The site on this Rho-GAP domain-containing protein mixes nonpolar side chains with charged ones on a mostly helical surface. A binder has to cover the greasy parts without stripping water from a charge and leaving it unpaired. The candidate here is a helical minibinder of 63 residues. All structures and outcomes below are computed predictions, and none comes from an experiment.

Target sequence: MLVNRESKTGGVPGGVATGLVASSQHNIPIIIRRCVEEVERRGLDIIGLYRLCGSATKKRILREAFERNSRSVDLSPDNVPDINVITGVLKDYLRELPEPLFTKCLYQMMVDALGVCLPDDPEGNAKLMFSILDCLPRINRATLIFLMDHLALVVSASDRNKMSAQNLATALAPPLMLQTSDSITPTTATKSHDIDYQQPISVLKYLLQIWPTPKHHHSGNV

Starting binder: LFSDDDDDSEEVELLRQVVNNGDDEYLEYARKYLKKNAKKFSSGKKLDVIKIFHEYEEKKAKQ

The binder meets the target with its second and third helices. On helix 2, Arg31 forms a salt bridge with target Asp112, while Leu34, Lys35, Ala38 and Lys39 cover target Gly115, Val116 and Leu118. Helix 3 stretches from Ser43, beside target Gly124, to His54, beside target Cys105 and Met109. Every substitution is made in the binder, and each mutant is built on and compared with the running best, initially the starting design.

## Mutant 1: Ser43Gln and His54Asp

On helix 3, Ser43 hydrogen-bonds to the backbone of target Gly124, and His54 rests against target Cys105 and Met109. Replacing both ranks far worse, and no reliable binding pose emerges. Glutamine may be too long for the close approach to glycine, or aspartate may be poorly solvated beside nonpolar side chains.

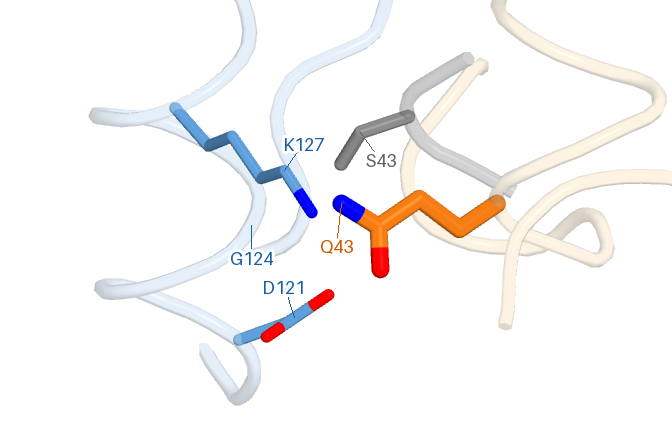
Ser43Gln overlaid on the earlier pose, with the old side chain gray, the new one orange, and target Asp121, Gly124 and Lys127 blue. Each close-up shows one of several predicted models, with close polar atoms joined by dashes; some don't hold up in repeat predictions, and the text doesn't count them.

## Mutant 2: Ala38Tyr and Ile50Leu

Ala38 touches target Val116 and Leu118, while Ile50 nestles among target Met109, Asp112, Ala113 and Leu128. The pair is predicted to destabilize the complex greatly, leaving its geometry uncertain. A tyrosine ring may not fit where a methyl group sat, and leucine, although the same size as isoleucine, branches at a different carbon.

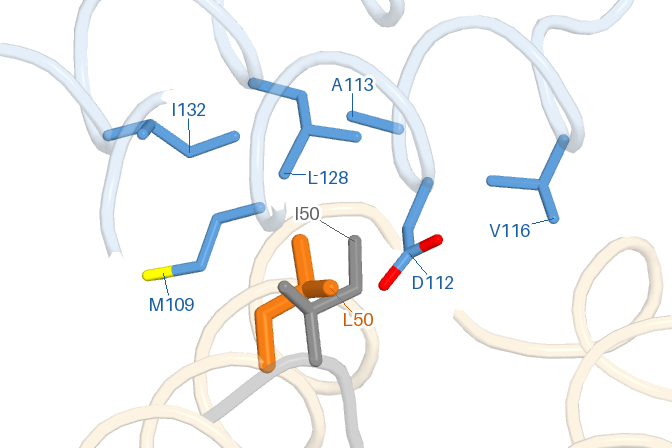
Ile50Leu among target Met109, Asp112, Ala113, Val116, Leu128 and Ile132.

## Mutant 3: Val12Thr, Val19Ile, Lys39Ser and Ser43Lys

The two valines of helix 1 have no lasting target contact, whereas Lys39 lies against target Leu118 and Ser43 bonds to target Gly124. This mutant ranks far worse and cannot be placed with confidence. Serine lacks the hydrocarbon stem that lets lysine cover a leucine, and lysine could crowd position 43, but the four effects cannot be separated.

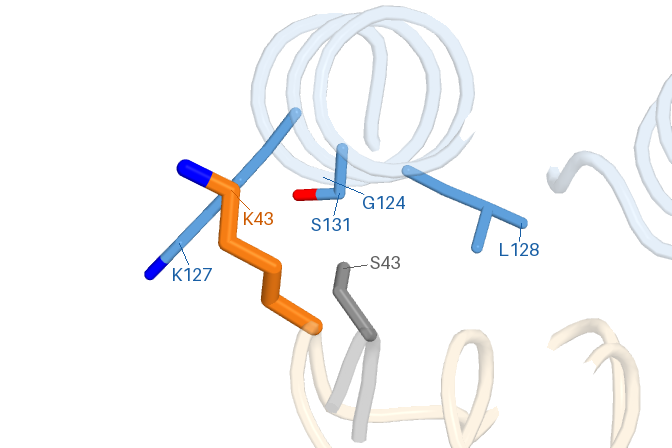
Ser43Lys overlaid on the earlier pose, near target Gly124, Lys127, Leu128 and Ser131.

## Mutant 4: Ala38Lys and Leu47His

Both original residues meet hydrocarbon: Ala38 at target Val116 and Leu118, and Leu47 at target Leu128. The substitutions are expected to reduce affinity sharply. No dependable pose is available, but burying polar groups against side chains that offer no hydrogen bonds is a plausible cost.

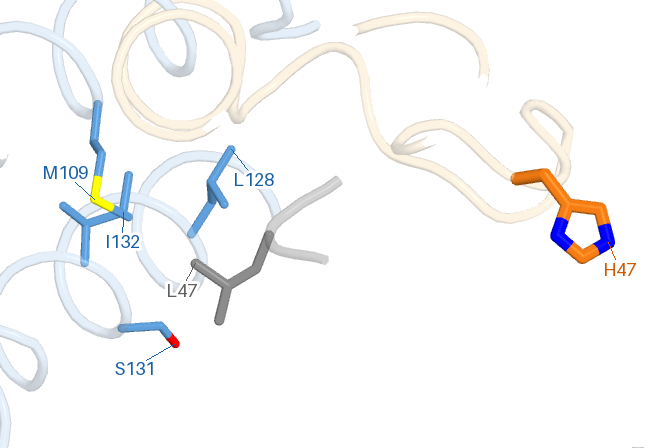
Leu47His overlaid on the earlier pose, near target Met109, Leu128, Ser131 and Ile132.

## Mutant 5: Ala38Lys and Leu47Arg

The same positions change, with arginine now replacing the leucine beside target Leu128. Again the design ranks far worse, with no settled arrangement. Two charges probably suit this nonpolar patch poorly, although Ala38Lys alone could explain both this result and the previous one.

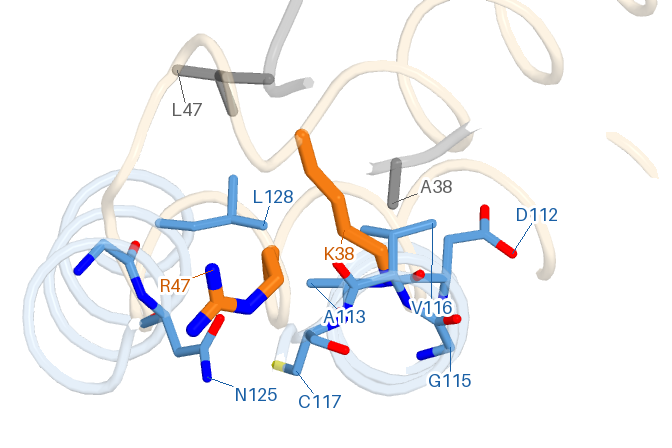
Leu47Arg and Ala38Lys overlaid on the earlier pose, with target residues including Val116, Gly124 and Leu128.

## Mutant 6: Arg31Tyr and Ile50Val

Arg31 pairs with target Asp112, which also borders the cluster around binder Ile50. A large destabilization of the complex is predicted, and the new contacts are unresolved. Tyrosine cannot supply the salt bridge's positive charge, and valine, one carbon smaller than isoleucine, may leave a gap.

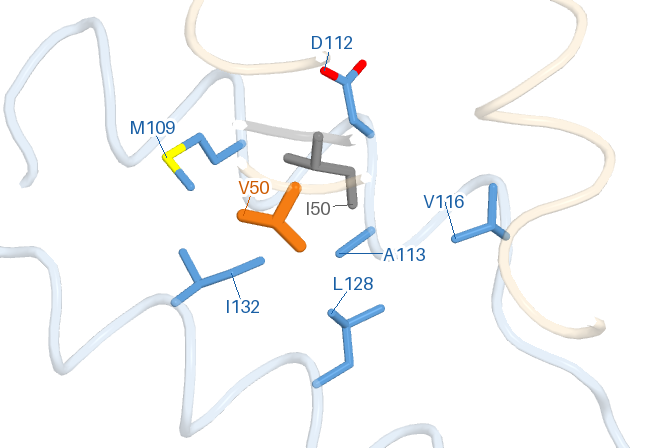
Ile50Val overlaid on the earlier pose, with target residues including Met109, Asp112, Ala113 and Leu128.

## Mutant 7: Lys51Leu and His54Gln

On helix 3, Lys51 only grazes target Met109 and Cys135, while His54 contacts target Cys105 and Met109. The mutant ranks better and becomes the running best. Leu51 now presses against target Met109, and Gln54 keeps both of histidine's partners. Leucine is probably a better neighbour for methionine than a charged lysine is, though either substitution could supply the gain.

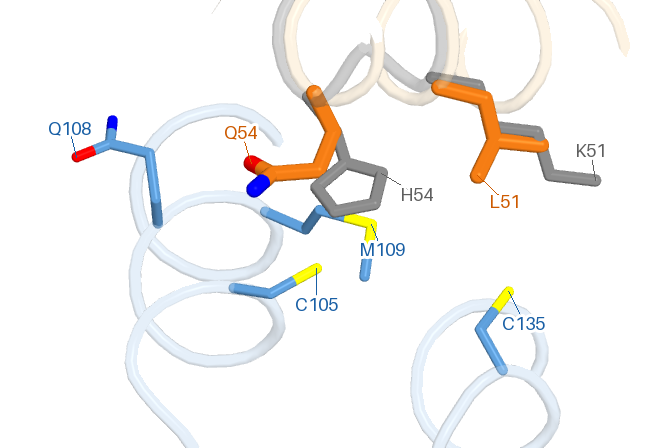
His54Gln and Lys51Leu beside target Cys105, Gln108, Met109 and Cys135.

## Mutant 8: Ser43Gly and Leu51Tyr

In the running best, Ser43 sits against target Gly124, Lys127 and Leu128, and Leu51 covers target Met109. Affinity is expected to fall steeply, and the binder finds no convincing placement. Glycine removes side-chain packing and tends to loosen helices, while tyrosine may be too bulky at position 51.

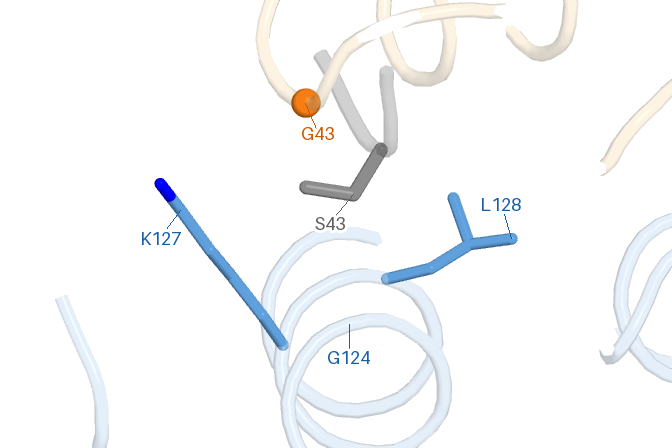
Ser43Gly overlaid on the earlier pose, beside target Gly124, Lys127 and Leu128.

## Mutant 9: Leu34Asn and Gln54Met

Leu34 leans on target Val116, and Gln54 on target Cys105 and Met109. This combination ranks far worse and yields no trustworthy pose. Methionine seems chemically compatible with its sulfur-containing neighbours, so suspicion falls more on asparagine, a polar residue and poor helix former replacing a nonpolar contact.

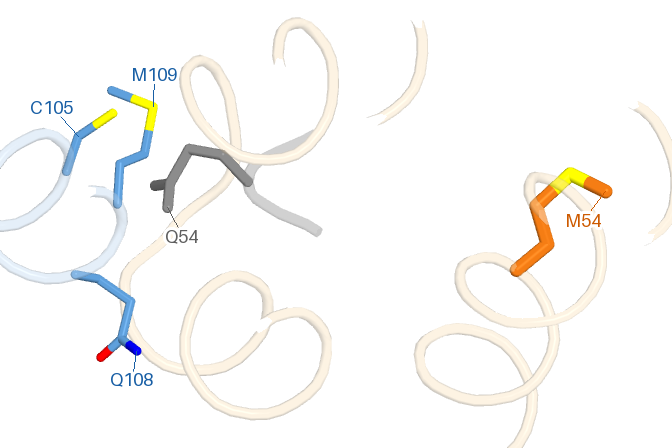
Gln54Met overlaid on the earlier pose, beside target Cys105, Gln108 and Met109.

## Mutant 10: Lys46Tyr and Glu58Asp

Lys46 hydrogen-bonds to the backbone of target Val116 and lies along target Val116 and Leu128, whereas Glu58 just brushes target Cys105. The changes are predicted to destabilize the complex severely, with no clear binding mode. A rigid ring probably cannot reproduce lysine's combination of a flexible stem for packing and a tip that donates hydrogen bonds. Aspartate may also weaken the helix.

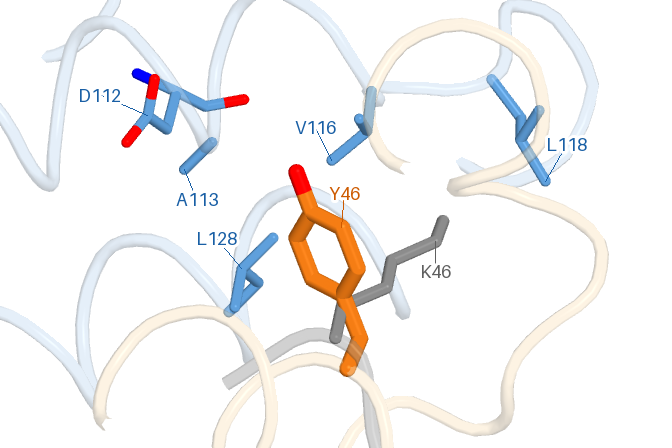
Lys46Tyr overlaid on the earlier pose, near target Asp112, Ala113, Val116, Leu118 and Leu128.

## Mutant 11: Lys35His and Ser43Gln

Lys35 covers target Gly115, and Ser43 adjoins target Gly124, Lys127 and Leu128. The result ranks far worse, and its contacts cannot be assigned reliably. Glutamine at position 43 has now accompanied two large losses, which suggests limited room there, although histidine may contribute.

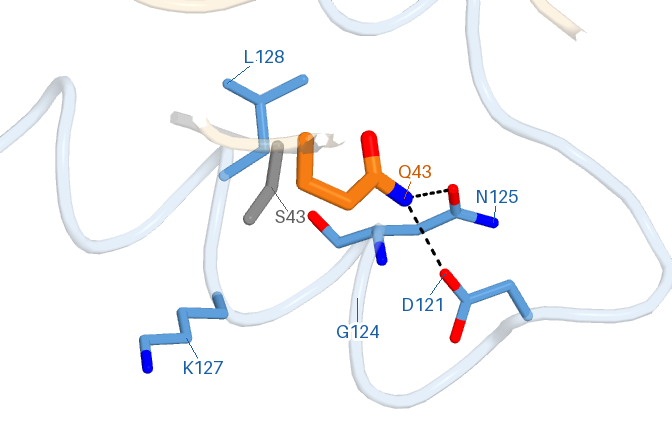
Ser43Gln near target Asp121, Gly124, Asn125, Lys127 and Leu128.

## Mutant 12: Leu14Glu and Val18Leu

Both positions belong to helix 1, and neither touches the target consistently. The pair is expected to enhance affinity and is carried forward. The new residues also lack steady contacts, so the interface does not explain the gain. One possibility is a firmer binder fold, since leucine favors helices more than valine does.

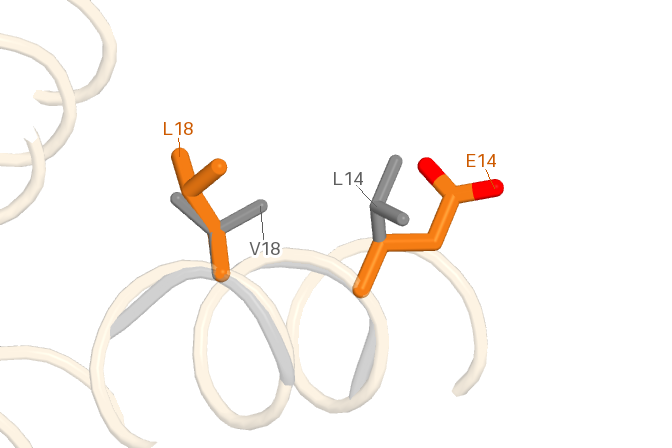
Leu14Glu and Val18Leu, with the old binder overlaid on the new pose and no target residue close enough to draw.

## Mutant 13: Ile50Leu and Glu55Val

Ile50 still sits among target Met109, Asp112, Ala113 and Leu128, while Glu55 has no regular target partner. The mutant ranks far worse and lacks a well-defined pose. A second loss involving Ile50Leu suggests that shape matters there, but valine could also weaken helix 3.

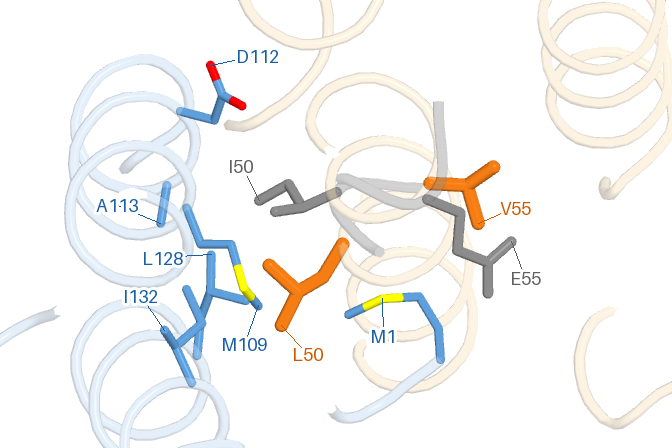
Ile50Leu and Glu55Val overlaid on the earlier pose, with target residues including Met109, Ala113, Leu128 and Ile132.

## Mutant 14: Ile50Asn and Gln54Glu

Ile50 and Gln54, a helical turn apart, share target Met109, and Gln54 also reaches target Cys105. A large reduction in affinity is expected, and the bound orientation is uncertain. Asparagine would put an amide into a largely nonpolar cluster. Glutamate, like aspartate earlier, would bring a charge to position 54 with no obvious partner.

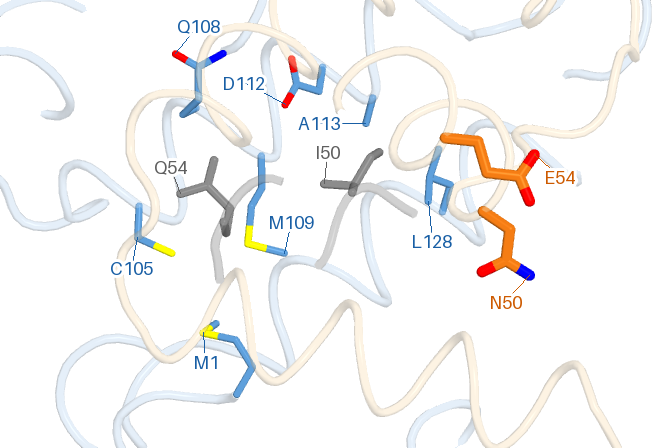
Ile50Asn and Gln54Glu overlaid on the earlier pose, with target residues including Cys105, Met109, Asp112 and Leu128.

## Mutant 15: Ile50Val and Phe53Tyr

Phe53 makes only glancing contact with target Asp112, at the edge of the cluster that holds Ile50. Removing one carbon and adding one hydroxyl is predicted to destabilize the complex greatly, and no credible pose remains. Valine may again underfill the space, or the hydroxyl may disturb packing around position 53.

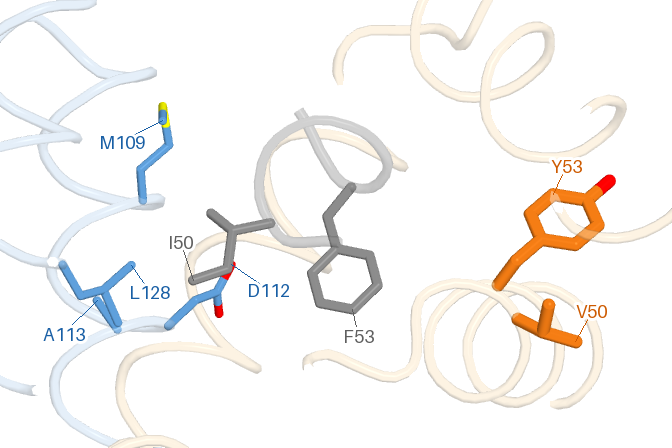
Ile50Val and Phe53Tyr overlaid on the earlier pose, beside target Met109, Asp112, Ala113 and Leu128.

## Mutant 16: Phe2Met and Leu51Trp

Phe2 lies in a loop without persistent target contact, and Leu51 rests on target Met109. This design ranks far worse, with its placement unresolved. Both aromatic replacements of Leu51 have accompanied large losses, hinting that a broad ring fits poorly, though neither was tested alone.

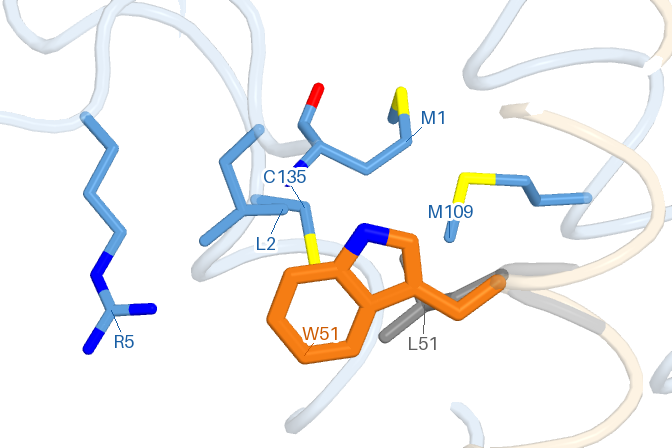
Leu51Trp overlaid on the earlier pose, near target Met1, Leu2, Arg5, Met109 and Cys135.

## Mutant 17: Asp4Ser, Tyr26Ala, Lys59Arg and Lys62Ala

These positions span all three helices, and none holds a steady target contact. Together the substitutions are predicted to stabilize the complex, so all four enter the running best. The replacements form no lasting contacts either, leaving the gain unexplained. Alanine's preference for helices might help indirectly.

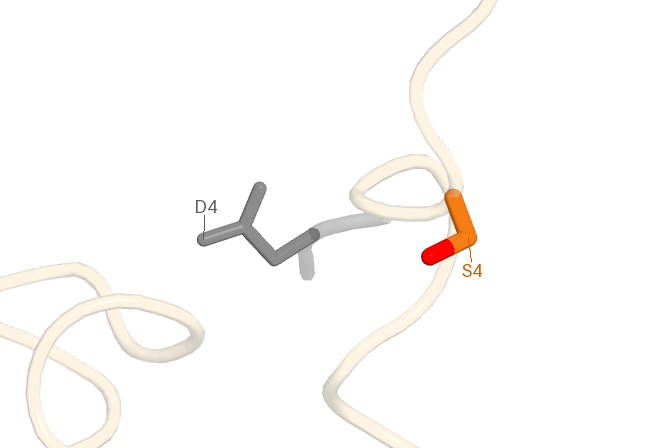
Asp4Ser, with the old binder overlaid on the new pose and no target residue near enough to show.

## Mutant 18: Lys35Arg and Gln54Ala

Lys35 now lies across target Gly115 and Val116, and Gln54 touches target Cys105, Gln108 and Met109. The mutant ranks better, and both substitutions are kept. Arg35 retains lysine's partners, Ala54 touches only target Met109, and binder Ala38 regains its starting contact with target Leu118. A small, helix-favoring residue at position 54 may let the binder settle more comfortably, but arginine could equally be responsible.

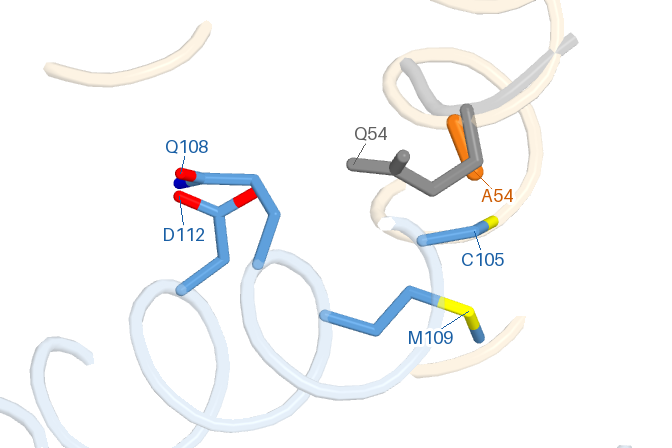
Gln54Ala beside target Cys105, Gln108, Met109 and Asp112.

## The resulting design

Mutant 18 is the overall best, ranking far better than the start, with a confidently predicted interface. It carries Asp4Ser, Leu14Glu, Val18Leu, Tyr26Ala, Lys35Arg, Lys51Leu, His54Ala, Lys59Arg and Lys62Ala.

Final binder: LFSSDDDDSEEVEELRQLVNNGDDEALEYARKYLRKNAKKFSSGKKLDVILIFAEYEERKAAQ

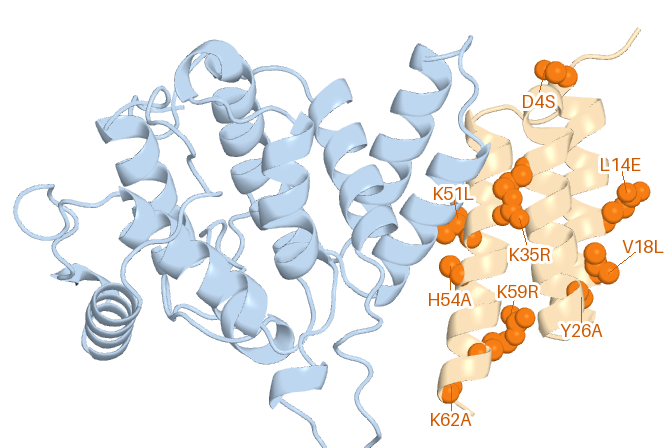
The final complex, with the target pale blue, the binder pale orange and side chains that differ from the start as orange spheres.

## What this target wants

Because every mutant combines substitutions, preferences at single positions are inferences. On binder helix 2, the predictions favor a positive Arg31 opposite target Asp112, nonpolar Leu34 and small Ala38 against target Val116, and the long side chains of Arg35 and Lys39 over target Gly115, Val116 and Leu118.

On helix 3, they favor a small serine at position 43 beside target Gly124, Lys46 bonding to the backbone of target Val116, and isoleucine specifically at position 50, among target Met109, Asp112, Ala113 and Leu128. Aliphatic Leu51 and compact Ala54 further cover target Met109, and Glu58 reaches target Cys105. Changes away from the interface can also improve predicted binding.

The predictions argue against reshaping Ile50, giving up the salt bridge, or placing glycine or long side chains at position 43. They also disfavor designs with polar or charged residues at binder positions 34, 38 and 47, aromatic rings at 38, 46 and 51, or acids at 54.